# Fitting a nanobody to a DUF2489 domain-containing protein

A helix-borne phenylalanine, offering its aromatic ring amid acidic neighbours, is the landmark of this site on a bacterial DUF2489 domain-containing protein.

Target sequence: MSDDAIKLATKLLESDEDYLDNVIGLWRIGNNKYEQCWDTEFHVFGVIESDTDHLPLKHVRANCSPEFLAKVDKELAETIEFYRAEVISACNTILNQLKNV

Starting nanobody: EVQLVESGGGLVQPGRSLTLSCAASGFTVDKYRMTWYRQAPGKQRELVAFIQRFKINYADSVKGRFTISRDNAKNSIYLQMNSLRPEDTALYYCAAVDILALGRPNGPEYWGQGTQVTVSS

The predicted pose of the binder on its target:
Amino acid sequence: MSDDAIKLATKLLESDEDYLDNVIGLWRIGNNKYEQCWDTEFHVFGVIESDTDHLPLKHVRANCSPEFLAKVDKELAETIEFYRAEVISACNTILNQLKNV
Amino acid sequence: EVQLVESGGGLVQPGRSLTLSCAASGFTVDKYRMTWYRQAPGKQRELVAFIQRFKINYADSVKGRFTISRDNAKNSIYLQMNSLRPEDTALYYCAAVDILALGRPNGPEYWGQGTQVTVSS
Repeated sequence: MSDDAIKLATKLLESDEDYLDNVIGLWRIGNNKYEQCWDTEFHVFGVIESDTDHLPLKHVRANCSPEFLAKVDKELAETIEFYRAEVISACNTILNQLKNV
Repeated sequence: EVQLVESGGGLVQPGRSLTLSCAASGFTVDKYRMTWYRQAPGKQRELVAFIQRFKINYADSVKGRFTISRDNAKNSIYLQMNSLRPEDTALYYCAAVDILALGRPNGPEYWGQGTQVTVSS
């Protein structure tokens, strides 16, 4: 199991910092692990990616005006709350899988 | 029970406007991707517009003329259709998919009965 999946799932459980970057990271890991993710622990990250592809990732934010960031961060905060229960469930499932032997 | 009821269709002259409504019950519209489709006689059903949280998308053929919107208090979506053309003549359908079910091949998708729009001089 990838150390990246442990790191990203842990980050999402602990804080909202770099939320979109962490979600996209888990979405990409799920795509590499499964041919189709819809009934997997990674599904919610693909839904979030599709819902938020207009929002800036961390590396883009430096080029955004403060006014634009205020708008997109309000949108992001509402998105985080909308998906919170499903993200927590998915992250816990991912971490529990890493305990299997 | 899930229900979608479209209204607002009718016969209008080219260049005029109509507003379609879709009232939903059994779910809250802000938790769903809400989509307008249309189907003209002898043609395949085509996507017109969808609204999903903050994301809105239009078919190229209607961009700049049609506007989708959502009113959570009335649990409804709307399609404002401006500059109507004869090729916009179709049966217009409202459809709903739970956002958390997107991408699932057999996930539930709910449909209304449709409202007819006819654009004729």

Residues are numbered sequentially along each chain, not by an antibody scheme. All structures and binding effects here are computed, and experiments would be needed to confirm them.

The landmark, target Phe82, initially touches binder Lys31 in CDR1, Arg53 in CDR2 and Ile99 in CDR3. CDR2 also meets the target's acidic Asp51, Asp53, Glu75 and Glu78, while CDR3 extends to target Trp38 and His43. Each design is compared with the parent sequence, meaning the best one so far.

## 1. K31Y, R33H and R53K

With K31Y, R33H and R53K, the nanobody is predicted to bind much worse. In the parent sequence, Lys31 touches target Phe82 and Arg33 has no stable partner. Binder Arg53 forms a salt bridge with target Asp51, hydrogen-bonds to Thr79 and the Glu78 backbone, and lies against Phe82. Lysine may be unable to reproduce that network, but the variant cannot be placed reliably.

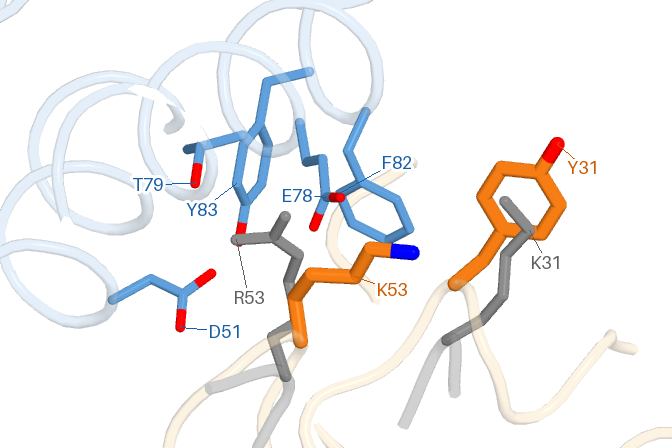
R53K and K31Y, with old side chains gray, new ones orange, and target residues including Asp51, Thr79 and Phe82 blue. Throughout, dashed lines are the polar contacts of just the one model drawn; the description keeps to bonds found in a majority of the models.

## 2. K31Y and G103Y

Pairing K31Y with G103Y gives a design predicted to bind far more weakly. Tyrosines replace the lysine against target Phe82 and a CDR3 glycine that grazes target Trp38. No trustworthy binding arrangement emerges, so contacts cannot tell us whether either ring is tolerated.

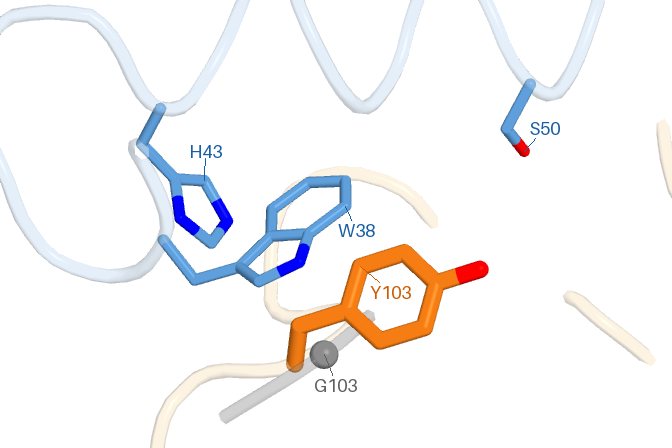
G103Y beside target Trp38, His43 and Ser50.

## 3. Q52P and L102Y

The Q52P and L102Y design is predicted to bind much worse. Binder Gln52 originally hydrogen-bonds to target Asp51, while Leu102 brushes target His43 and Val47. Proline cannot donate that bond and may distort CDR2, although the new contacts are uncertain and the tyrosine could also contribute.

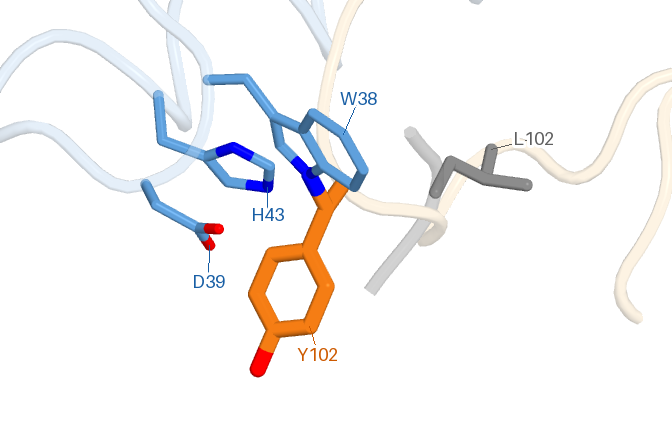
L102Y near target Trp38, Asp39 and His43.

## 4. K55I and I99F

Together, K55I and I99F make predicted binding far weaker, with no dependable model of the complex. Binder Lys55 normally pairs with target Asp53 and hydrogen-bonds to the Ser50 backbone, neither of which an isoleucine side chain can do. Binder Ile99 nestles against target Phe82 and Tyr83, where a phenyl ring might fit poorly.

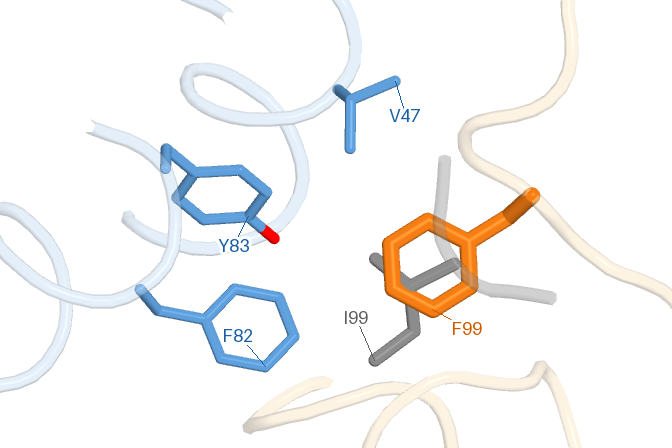
I99F with target Val47, Phe82 and Tyr83.

## 5. R33N, L102P and P105L

Carrying R33N, L102P and P105L, the binder is predicted to bind much more weakly. Of the replaced residues, only Pro105 makes substantial contact, against target Trp38. Moving a proline within CDR3 could reshape the loop, but the variant's placement is too uncertain to show this.

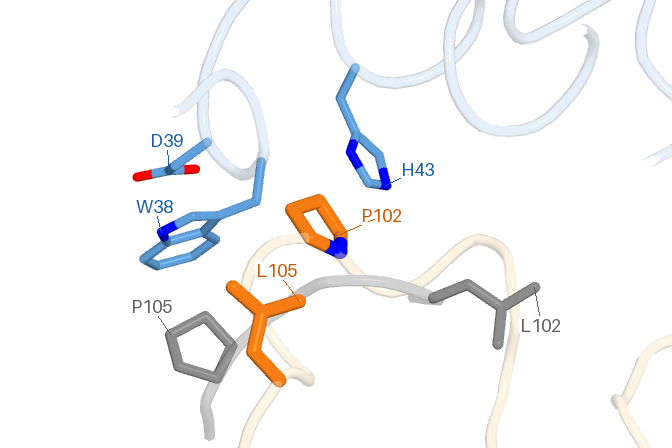
P105L and L102P overlaid on the parent's pose, near target Trp38, Asp39 and His43.

## 6. D30S, Q52R and P105K

This design combines D30S, Q52R and P105K and is predicted to bind worse. Binder Arg52 replaces glutamine's hydrogen bond to target Asp51 with a salt bridge and bonds to Ser50, while binder Arg53 gains contact with target Tyr83. However, Ser30 loses a faint touch on target Phe82, and binder positions 104 and 105 both release target Trp38. The losses may outweigh the attractive new charge pair.

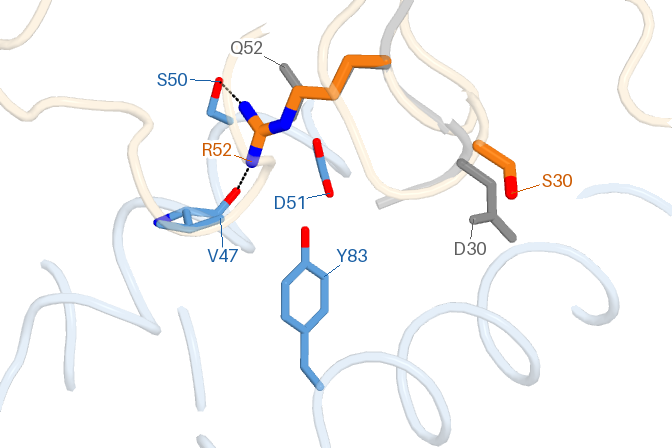
Q52R and D30S with target Ser50, Asp51 and Tyr83.

## 7. Q52N and I99Y

Substitutions Q52N and I99Y yield a nanobody predicted to bind far worse, and its orientation is unresolved. Asparagine keeps glutamine's amide but may fall short of target Asp51. Tyrosine may crowd the spot where isoleucine meets target Phe82 and Tyr83.

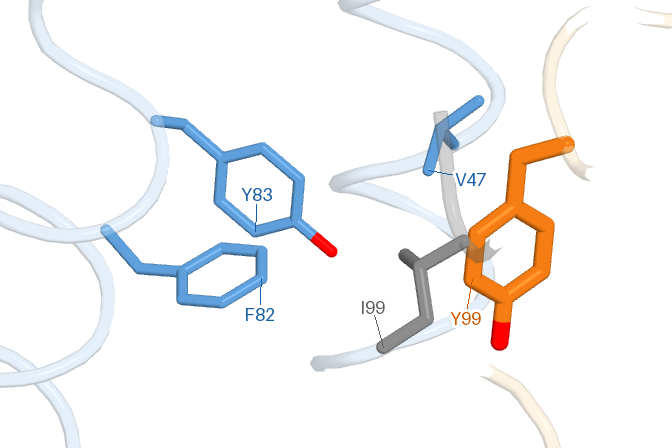
I99Y overlaid on the parent's pose, beside target Val47, Phe82 and Tyr83.

## 8. K31W and R53N

Much weaker binding is predicted for K31W with R53N. Both original side chains lean on target Phe82, and short, neutral asparagine cannot replace arginine's salt bridge to target Asp51. Without a reliable structure, that loss cannot be separated from the effect of tryptophan's bulk.

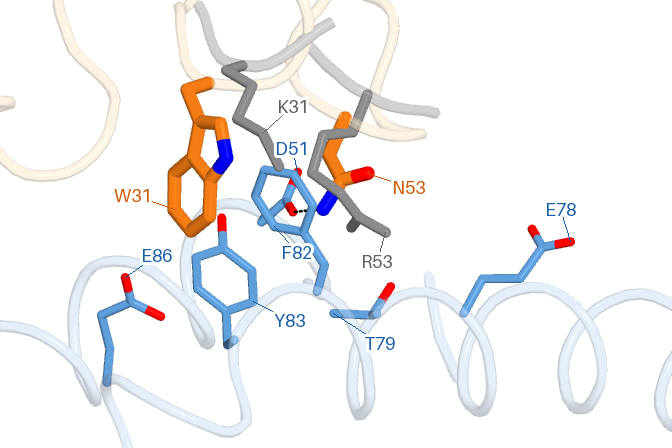
R53N and K31W among target Asp51, Thr79, Phe82 and Glu86.

## 9. R33L, F54K and P105K

After R33L, F54K and P105K, the design is predicted to bind much worse. The parent sequence rests Phe54 against target Glu75 and Glu78, and Pro105 against target Trp38. Glutamates have nonpolar stems that may suit a ring better than a lysine, though no credible new contacts are available to check this.

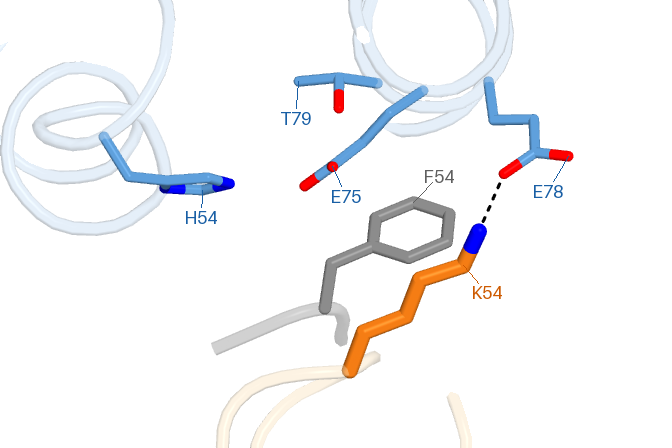
F54K beside target His54, Glu75, Glu78 and Thr79.

## 10. R53N, F54W and I99V

The combination of R53N, F54W and I99V is predicted to bind far more weakly. It removes the charge facing target Asp51, enlarges the ring on Glu75 and Glu78, and trims the side chain against Phe82 and Tyr83. Any of these could matter, and the complex has no well-defined geometry.

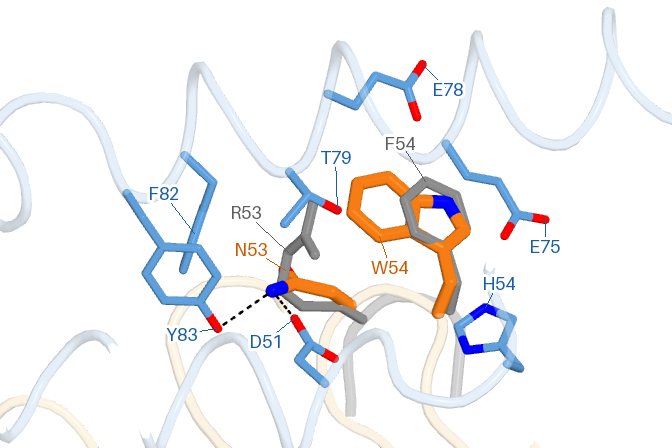
F54W and R53N with target Asp51, Glu75, Glu78 and Phe82.

## 11. L102I and P105K

With L102I and P105K, the nanobody is predicted to bind better. Where Leu102 only skims the target, Ile102 makes a backbone hydrogen bond to target His43. Lys105 gives up proline's contact with target Trp38, and binder Arg104 moves from that ring to target Asp39 and His43.

Trp38 contact is also lost in design 6, so the gain here plausibly comes from how CDR3 resettles. Both substitutions enter the parent sequence.

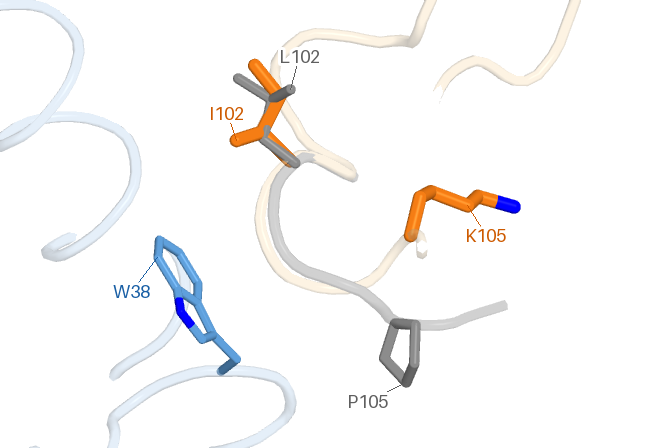
L102I and P105K near target Trp38.

## 12. D30R and K31R

Adding D30R and K31R leaves predicted binding about the same. Binder Arg30 meets target Phe82 more fully than aspartate does, and Arg31 keeps lysine's contact with that ring. The extra contact and positive charge bring no evident benefit, so the parent sequence stays unchanged.

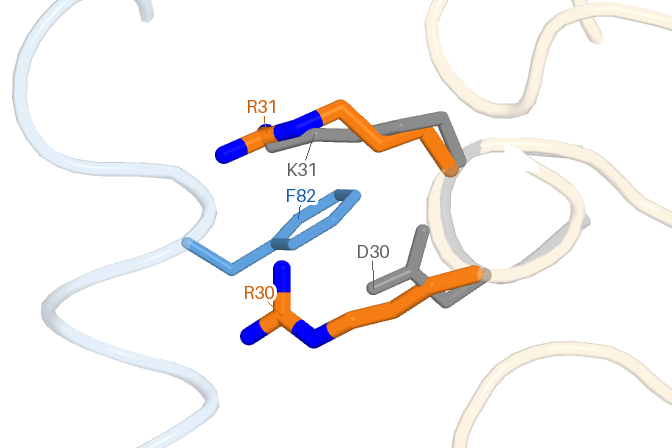
K31R and D30R beside target Phe82.

## 13. R53M and F54K

The R53M and F54K design is predicted to bind much worse. Binder Met53 still touches target Asp51 and Phe82, but loses arginine's salt bridge to Asp51, its hydrogen bond to Thr79, and its packing against Thr79 and Tyr83. Binder Lys54 retains contact with target Glu75 and forms a salt bridge with Glu78. That new pair apparently cannot repay the loss of the arginine and the ring.

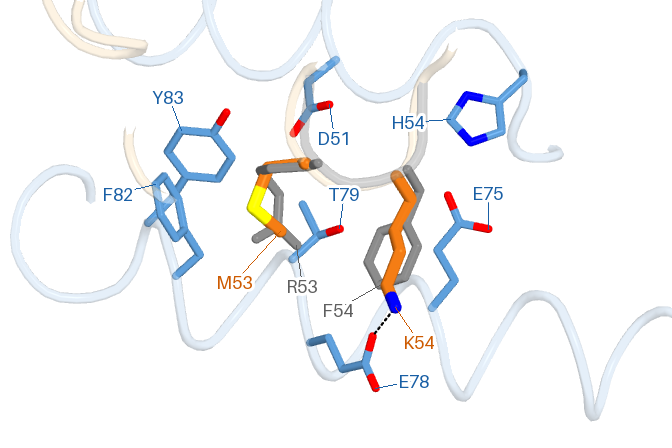
R53M and F54K among target Asp51, Glu75, Glu78, Thr79 and Phe82.

## 14. D30Y, Q52M and R53Y

Introducing D30Y, Q52M and R53Y produces far weaker predicted binding. Binder Asp30 is only at the fringe of target Phe82, but Gln52 and Arg53 both make polar bonds to target Asp51. Replacing both may leave that carboxylate without a partner, although the variant's contacts cannot be assigned.

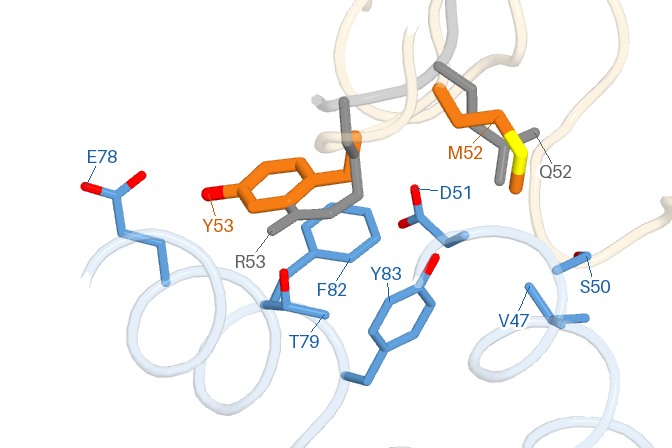
R53Y and Q52M with target Ser50, Asp51, Thr79 and Phe82.

## 15. K31R, Q52M and D98P

The design bearing K31R, Q52M and D98P is predicted to bind more tightly. Binder Arg31 stays against target Phe82, Met52 exchanges a hydrogen bond for packing against target Asp51, and the Lys105 backbone gains a hydrogen bond to target Asp39.

Unlike in design 14, Arg53 remains to pair with Asp51, which may make methionine acceptable. Neither aspartate nor proline at binder position 98 holds a lasting contact, but proline might stiffen CDR3 helpfully. No substitution can be credited alone, and all three carry forward.

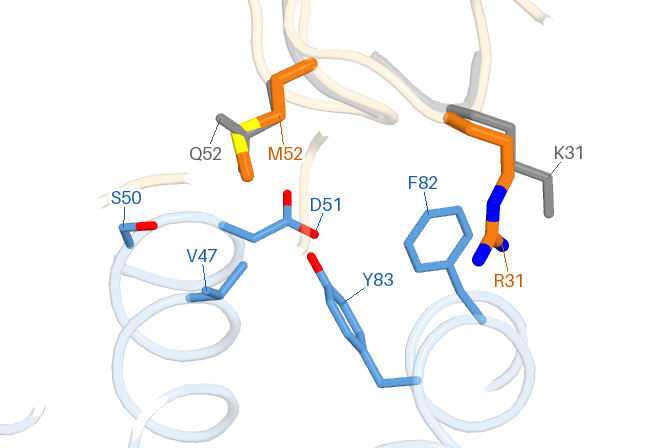
Q52M and K31R near target Val47, Asp51 and Phe82.

## 16. I102L and G103Y

Tighter binding is predicted for I102L with G103Y, and this becomes the parent sequence. The restored Leu102 keeps the backbone hydrogen bond to target His43 and adds packing against Val47. Where glycine only grazes the surface, binder Tyr103 lies against target Trp38 and hydrogen-bonds to Ser50, a good use of a ring with a polar tip.

G103Y also appears in design 2, whose poor showing may reflect K31Y or the different surrounding sequence.

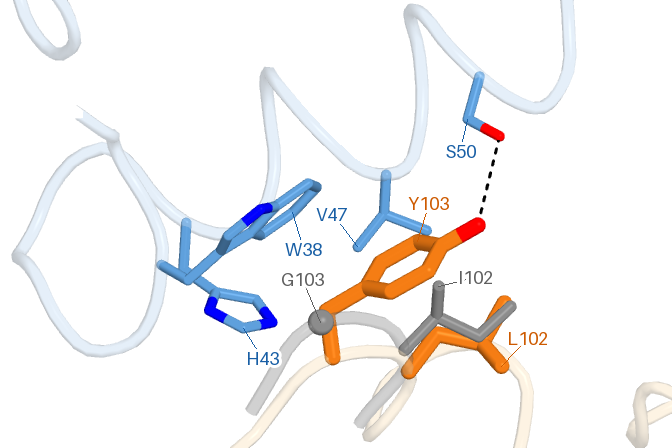
G103Y and I102L with target Trp38, His43, Val47 and Ser50.

## 17. R53K, F54K and I99L

With R53K, F54K and I99L, the design is predicted to bind far worse and cannot be positioned with confidence. The substitutions alter the arginine bonded to target Asp51 and Thr79, the ring on Glu75 and Glu78, and the isoleucine against Phe82 and Tyr83. Lysine at 53 preserves charge and leucine preserves hydrophobicity, but shape may matter too.

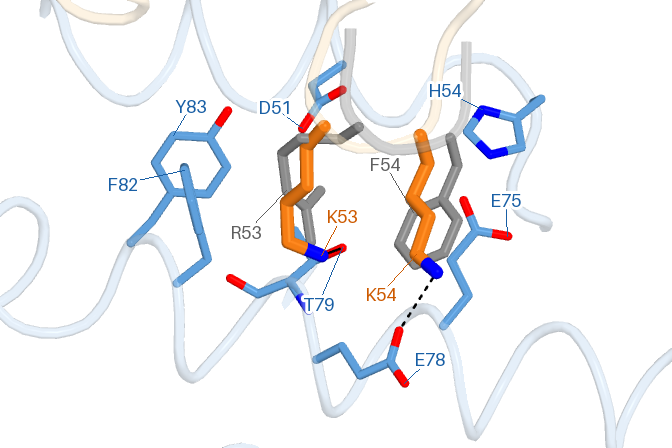
R53K and F54K beside target Asp51, Glu75, Glu78 and Thr79.

## What this target wants from a binder

Design 16 is the best overall and is predicted to bind far better than the start, with a confidently modelled interface. Its net substitutions are K31R, Q52M, D98P, G103Y and P105K.

Final sequence: EVQLVESGGGLVQPGRSLTLSCAASGFTVDRYRMTWYRQAPGKQRELVAFIMRFKINYADSVKGRFTISRDNAKNSIYLQMNSLRPEDTALYYCAAVPILALYRKNGPEYWGQGTQVTVSS

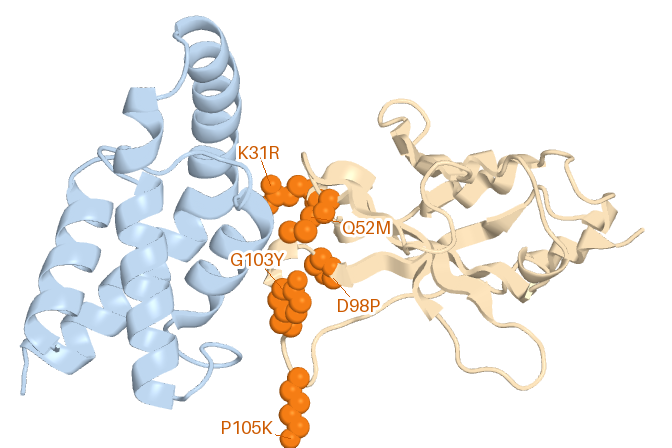
The final complex, with the target pale blue, the binder pale orange and side chains that differ from the start as orange spheres.

In CDR2, the predictions favor precisely placed positive charge: Arg53 joining target Asp51, Thr79 and Phe82, and Lys55 meeting target Asp53 and the Ser50 backbone. Around these they favor packing, with Met52 on target Asp51, aromatic Phe54 on target Glu75 and Glu78, and a long, basic residue at 31 on target Phe82. Aliphatic Ile99 and Leu100 cover the target's Phe82, Tyr83 and Glu86.

Further along CDR3, the favored arrangement has Leu102 against target Val47, Tyr103 spanning target Trp38 and Ser50, and Arg104 paired with target Asp39. The backbone at binder positions 102 and 105 bonds to target His43 and Asp39, respectively.

The predictions disfavor every design that replaces binder Arg53, Phe54, Lys55 or Ile99, puts an aromatic ring at 31, or alters Arg33, which lacks a stable contact to explain this. Because substitutions always come in groups, these are cautions rather than isolated effects. The pattern favors preserving that core while refining position 52 and the CDR3 stretch facing target Trp38, Asp39 and His43.